An arginine stands out from a run of leucine, phenylalanine and isoleucine side chains at this site on dephospho-CoA kinase from unclassified Candidatus Peregrinibacteria. The binder is a 68-residue miniprotein that meets the site with two helices. All structures and binding outcomes here are computed, with no experimental measurement behind them.

Target sequence: MKHLIVGVSGKIGSGKTTFCNMCEKFGAMHINSDKIVHKMYESHGKGAKLVKDIFGSEYLDENGTVLRARLRKHFIESNEEFKRFLDKFYPILVKEIVGRIKTSGSRVIFLEFIDFDIKIFKKLIDVLVHIECDEKLIFKRYGKKFPVDYLKQVLAIQKFSKSPNIVIKNNFTKADLRSRARDFIMSI

Starting binder: MSEDEKEQFEEFSPIFKEYERVEKEYDKLKKKIRSKKDKTKEGKALLKRLKSLLKILEDMLALLILMS

Folding the sequences together gives this model.
Amino acid sequence: MKHLIVGVSGKIGSGKTTFCNMCEKFGAMHINSDKIVHKMYESHGKGAKLVKDIFGSEYLDENGTVLRARLRKHFIESNEEFKRFLDKFYPILVKEIVGRIKTSGSRVIFLEFIDFDIKIFKKLIDVLVHIECDEKLIFKRYGKKFPVDYLKQVLAIQKFSKSPNIVIKNNFTKADLRSRARDFIMSI
Amino acid sequence: MSEDEKEQFEEFSPIFKEYERVEKEYDKLKKKIRSKKDKTKEGKALLKRLKSLLKILEDMLALLILMS
Repeated sequence: MKHLIVGVSGKIGSGKTTFCNMCEKFGAMHINSDKIVHKMYESHGKGAKLVKDIFGSEYLDENGTVLRARLRKHFIESNEEFKRFLDKFYPILVKEIVGRIKTSGSRVIFLEFIDFDIKIFKKLIDVLVHIECDEKLIFKRYGKKFPVDYLKQVLAIQKFSKSPNIVIKNNFTKADLRSRARDFIMSI
Repeated sequence: MSEDEKEQFEEFSPIFKEYERVEKEYDKLKKKIRSKKDKTKEGKALLKRLKSLLKILEDMLALLILMS
């Protein structure tokens, strides 16, 4: 089956997941890379196996689930170990995503990921949509969920593709975003 | 804010601090090169290395958030 693969990116708190969920209610499939990664780190997941192979069992709990906080601390302490892991992990994640695309019955698939400048992820998509939201609104909407200093620092560091095919603004109501999602789905 | 989110913020502090430090050095050197106060190959090589370090820190933050 031929699928139209729409990549969706956006800053923390921009509403990219909400946009994708709205498109799913209009008949598209939503592939959320965050959820795939979390599942890969669960017991017997391909991520857990990779962590054990590279770093050993001390990074797994008694059930074989990745000790994510311990692994994060290791990467923060060693950029080389981070890059070595990432070079092996991302191809596995891509294979998982491709498998889900191949088994999908949906004509349109929204692939949510943070960095489509990475070649192996860029190759998966036909169109890149970037969800844009004014930083003031991100702080207003998400400042209670996250420390303000955390949001400020993450927003200052996050980088995205310089050349999205389409930019959708999420600066208004949830109903406005739903209308924009509907219009986008109808245009493709 | 949950206690897990507070602990995550503290955990990422070294990345935030290192990024700020490298960014300041990158911007300072870039300005010197643009104003032709530093025309050396060593200065241009250092600029490339600082840019690479910024990319590594950006990629690390992205994965660590994904792992959260």

Each variant is made from the parent, meaning the best design so far. Substitutions are always in the binder.

The first variant pairs M1E with L64M. Binder Met1 lies against target Pro147, and Leu64, in helix 2, against target Arg72 and Ile76. In the prediction, the pair leaves the binder about as sticky as before, and the parent stays. Glu1 finds no lasting partner while Met64 keeps both of leucine's, suggesting that the N-terminal contact matters little.

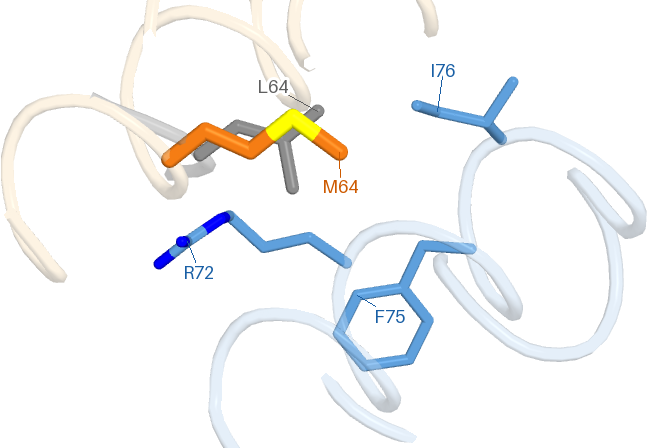
L64M beside target Arg72, Phe75 and Ile76, with the old side chain gray, the new one orange and target residues blue. Here and below, any dashes link polar atoms that lie close in one sampled model; the text counts only contacts that most of the models share.

F16Y and Y19E change helix 1, where Phe16 touches target Tyr150, Gln153, Val154 and Ile157, and Tyr19 also meets Ile157. Together they are a large predicted loss for binding. The binder has no reliable placement, perhaps because both substitutions add polarity over a hydrophobic patch.

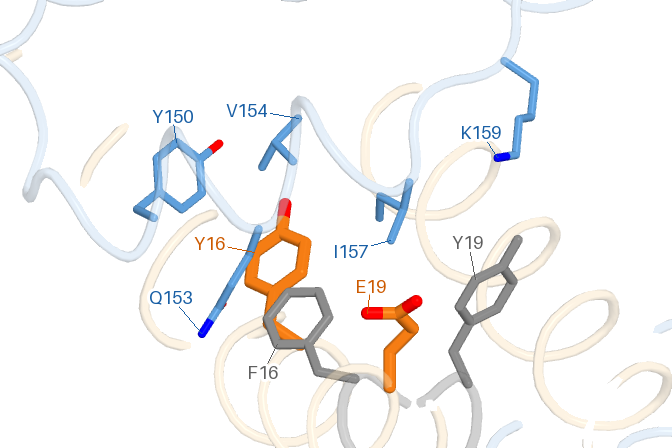
F16Y and Y19E near target Tyr150, Gln153, Val154 and Ile157.

Q8W replaces a glutamine hydrogen-bonded to target Tyr150, and M67Q a methionine nestled among target Tyr41, Leu71, Arg72 and Phe75. With both, the modelled complex seems more loosely bound. Its geometry is uncertain, but an amide may suit that largely nonpolar pocket less well than methionine.

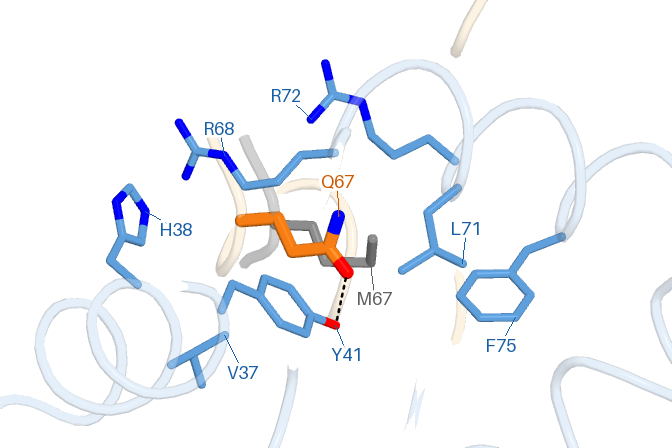
M67Q among target Tyr41, Leu71, Arg72 and Phe75.

M67Q next comes with M60F, whose original methionine contacts target Phe75, Ile76, Asn79 and Phe82. Predicted binding comes out far weaker than for the parent. No dependable arrangement emerges. A rigid ring at 60 may crowd the target, though its effect cannot be separated from that of Gln67.

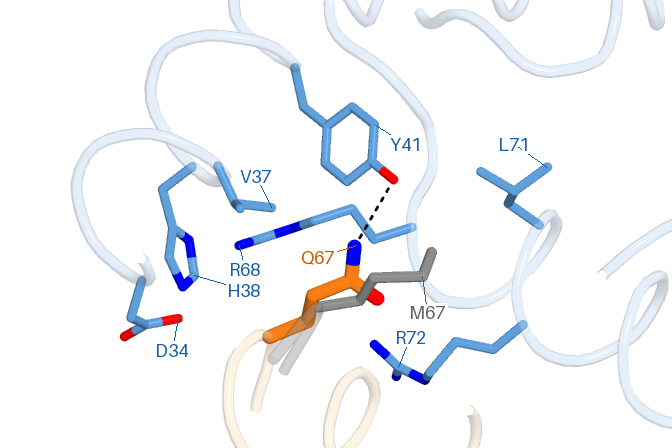
M67Q with target Val37, His38, Tyr41 and Arg68.

L64F alone enlarges the leucine resting on target Arg72 and Ile76. Our model suggests that it enhances recognition of the target, and this variant becomes the parent. Phe64 keeps both partners and reaches target Phe75, so the ring probably covers the hydrophobic surface more fully.

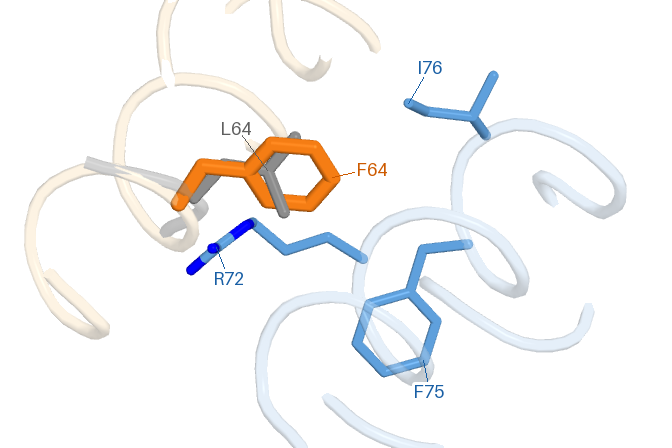
L64F against target Arg72, Phe75 and Ile76.

Y19M and D59I follow. Binder Tyr19 touches target Ile157 and hydrogen-bonds to Lys159, while binder Asp59 lies on target Phe82, near the like-charged Asp115. For this variant, binding is expected to deteriorate sharply. The binder cannot be placed with confidence; any relief of repulsion may be outweighed by losing the tyrosine's contacts or the aspartate's fit.

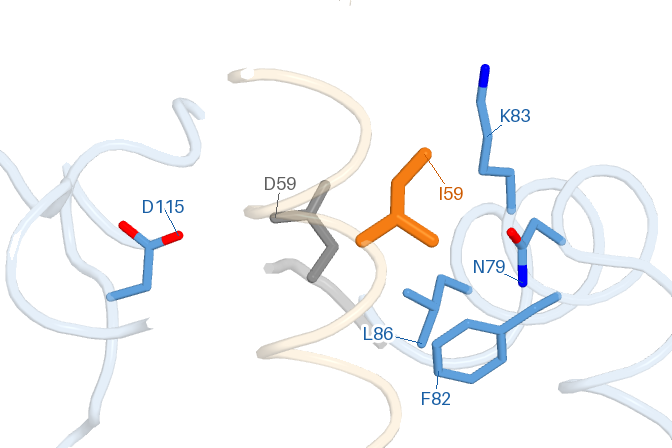
D59I near target Phe82, Leu86 and Asp115.

F9Y adds a hydroxyl to a ring contacting target Asp149 and Tyr150, and S68V replaces the terminal serine, which only grazes target Arg68 and Arg72. The pair is predicted to render the binder much less sticky. With no trustworthy structure, the contacts do not explain why.

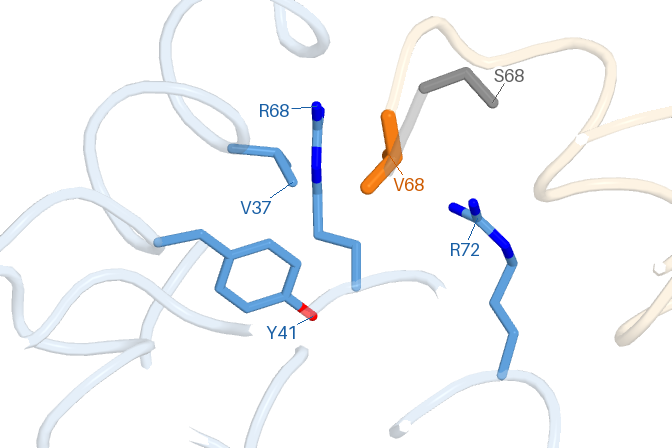
S68V laid onto the earlier design's pose, near target Val37, Tyr41, Arg68 and Arg72.

F16Y now appears alone, changing the ring that sits against target Tyr150, Gln153, Val154 and Ile157. It is a large computed loss for binding. The binding mode is unresolved, but one added hydroxyl is enough, plausibly because it would be buried without room or a hydrogen-bond partner.

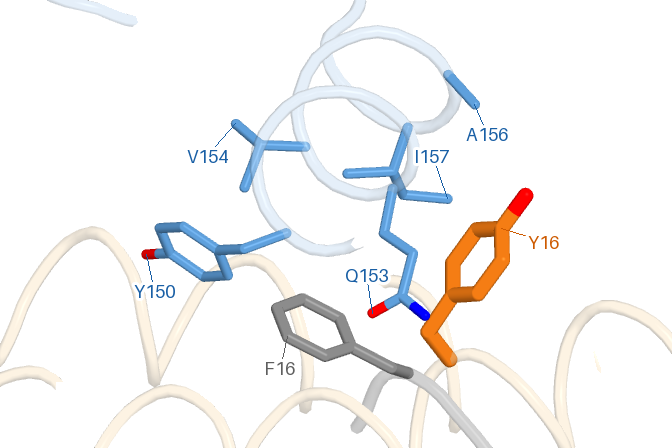
F16Y beside target Tyr150, Gln153, Val154 and Ile157.

L63E replaces a leucine surrounded by target Phe75, Phe82, Phe85, Leu86 and Phe89. With it, the predicted complex seems far more loosely bound. No convincing fit is found, consistent with the cost of stripping water from a carboxylate in an oily pocket.

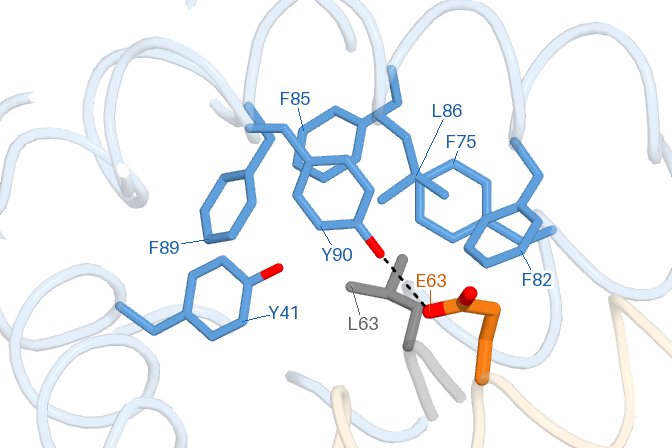
L63E among target Phe75, Phe82, Phe85, Leu86 and Phe89.

E11D shortens a glutamate that touches target Ala69 and forms a salt bridge with Arg72, while E58K reverses a charge lying against target Lys159. Computed binding comes out stronger than for the parent, and both are carried forward. Asp11 keeps the salt bridge. Lys58 pairs with target Asp115 and Asp117, rests on Ile157 and hydrogen-bonds to the Lys159 backbone, and binder Glu23 gains a salt bridge to that same target lysine. Better charge matching is a likely reason, though neither substitution is tested alone.

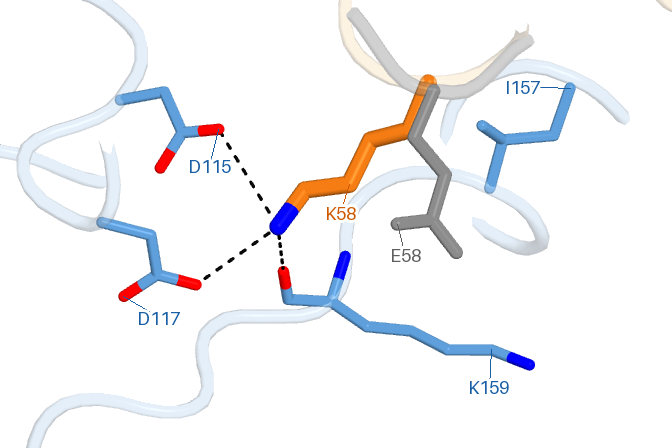
E58K with target Asp115, Asp117, Ile157 and Lys159.

F64M removes the ring spanning target Arg72, Phe75 and Ile76. Our model suggests that this greatly hinders recognition. The binder's position becomes uncertain. Methionine seemed comparable to leucine earlier, so the ring's broad face probably supplies something that both lack.

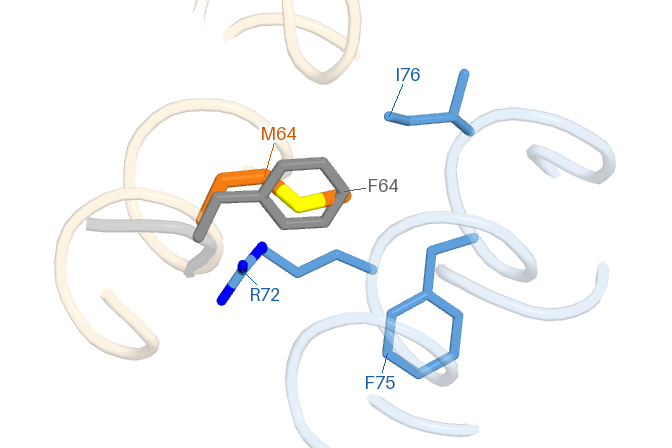
F64M beside target Arg72, Phe75 and Ile76.

S13H alters a serine with no steady partner, and D59A trims the aspartate beside target Phe82 and Asp115. For this variant, predicted binding deteriorates greatly. His13 hydrogen-bonds to target Gln153 and Ala59 still touches Phe82, while helix 1 trades some contacts for others. These shifts do not account for so large a drop.

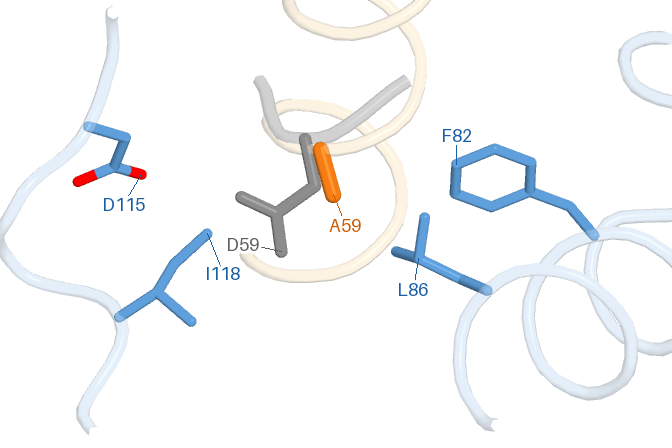
D59A near target Phe82, Leu86, Asp115 and Ile118.

Y19V and I65T shrink side chains that lean on target Ile157 and Ile114, respectively. They render the modelled binder far less sticky. It settles into no clear position, possibly because both helices give up nonpolar surface.

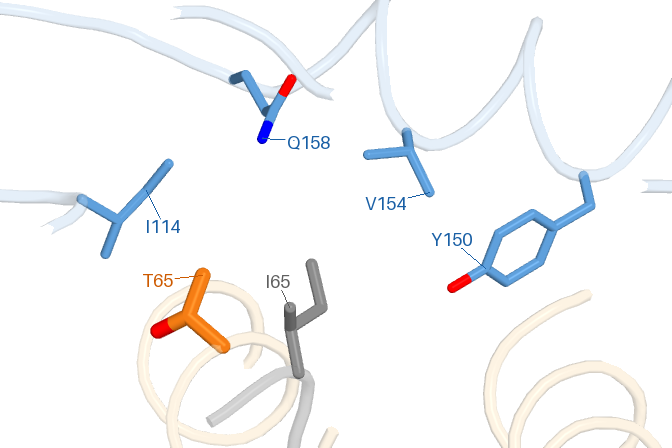
I65T near target Ile114, Tyr150 and Val154.

M1Q and F9Q replace a methionine touching target Pro147 and a ring touching target Phe146, Pro147 and Tyr150. The pair is a predicted loss for binding. Gln1 only brushes target Lys145, and Gln9 holds no stable contact. Since position 1 tolerated change earlier, the missing ring is the likelier cause.

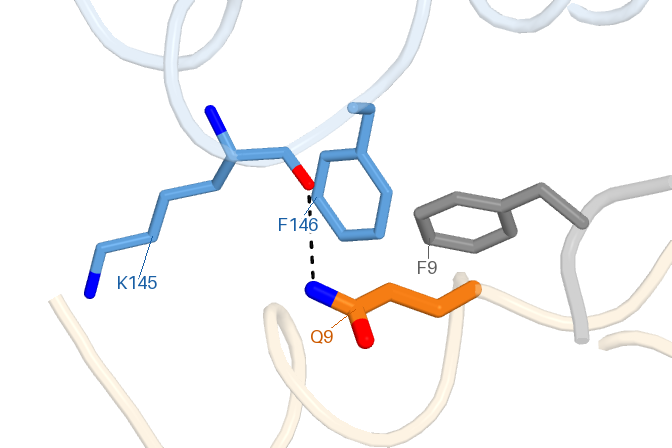
F9Q near target Lys145 and Phe146, with the old binder laid onto the new pose.

M60L swaps the methionine on target Phe75, Ile76 and Phe82 for a branched side chain of similar size. With it, the computed complex seems much more loosely bound. No reliable contacts can be assigned. Given the earlier Phe60 variant, this spot may need methionine's slender, flexible shape.

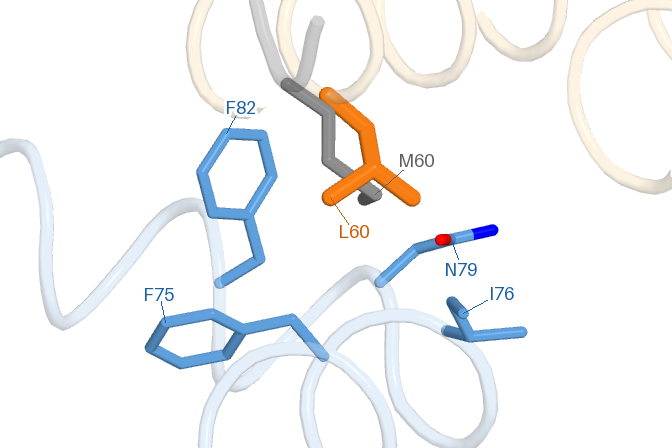
M60L among target Phe75, Ile76, Asn79 and Phe82.

E23M removes the glutamate paired with target Lys159, and L63R replaces the leucine in the target's phenylalanine-rich pocket. Predicted binding comes out far weaker than for the parent. The complex is poorly defined. The pocket probably rejects either charge, although the lost salt bridge may contribute.

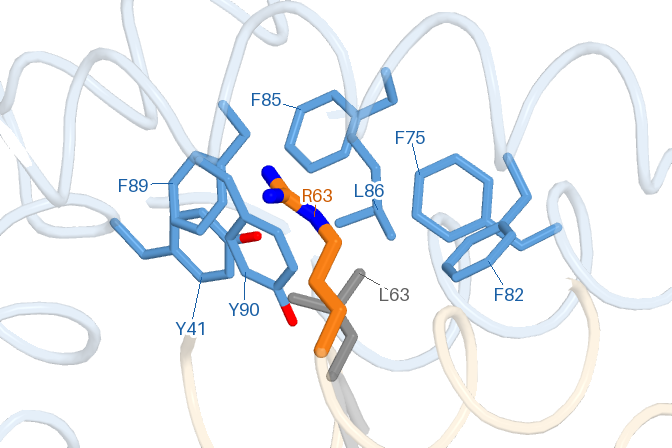
L63R laid onto the earlier design's pose, among target Phe75, Phe82, Phe85 and Phe89.

Q8F and F9Y change neighbours in helix 1: Gln8 now just skims target Arg72, and Phe9 contacts target Phe146, Pro147 and Tyr150. Our model suggests that the pair enhances recognition, and both are kept. Phe8 lies against target Arg72 and Tyr150, Tyr9 retains Pro147 and Tyr150, and binder Glu7 and Asp11 gain salt bridges to target Lys73. The added ring and charge pairs may explain the gain. Tyr9 is acceptable here, so its earlier poor showing may reflect S68V or the different parent.

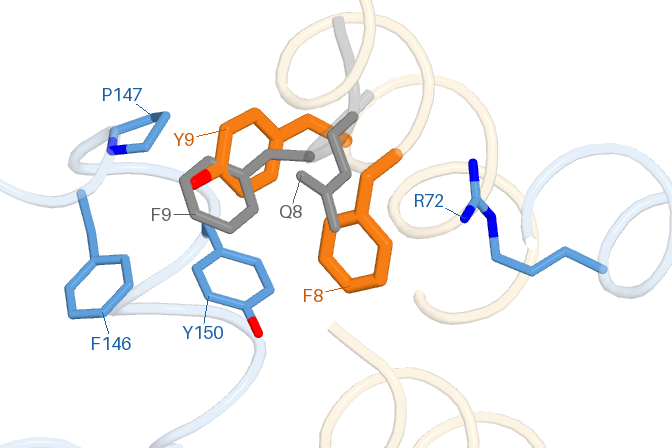
Q8F and F9Y with target Arg72, Phe146, Pro147 and Tyr150.

This variant is the best overall, carrying Q8F, F9Y, E11D, E58K and L64F. It is predicted to bind far better than the starting design, and its interface is modelled with confidence.

Final binder: MSEDEKEFYEDFSPIFKEYERVEKEYDKLKKKIRSKKDKTKEGKALLKRLKSLLKILKDMLALFILMS

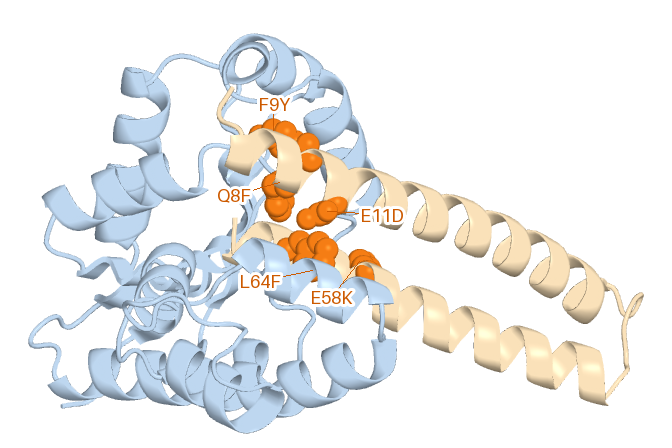
The final complex, with the target pale blue, the binder pale orange and side chains that differ from the start as orange spheres.

The predictions favor a hydrophobic face on binder helix 2: leucine at 63 in the target's phenylalanine-rich pocket, flexible methionine at 60, and phenylalanine at 64 across target Arg72, Phe75 and Ile76. Binder Ile65 and Met67 also seem worth keeping, though they are changed only in pairs. On helix 1, the predictions favor phenylalanine at 16 and, less certainly, aromatic rings at 8, 9 and 19, along the target surface from Pro147 to Ile157.

Around this core, the favored designs place acids at binder positions 7, 11 and 23 opposite target Arg72, Lys73 and Lys159. Binder Lys58 arrives with a predicted gain, but its salt bridges do not persist in the final model. The changes to avoid are a charge at 63, a hydroxyl on the ring at 16, branching at 60 and loss of the ring at 64. Replacing binder Tyr19 or Asp59 also calls for caution, since every paired variant that does so is predicted to bind far more weakly.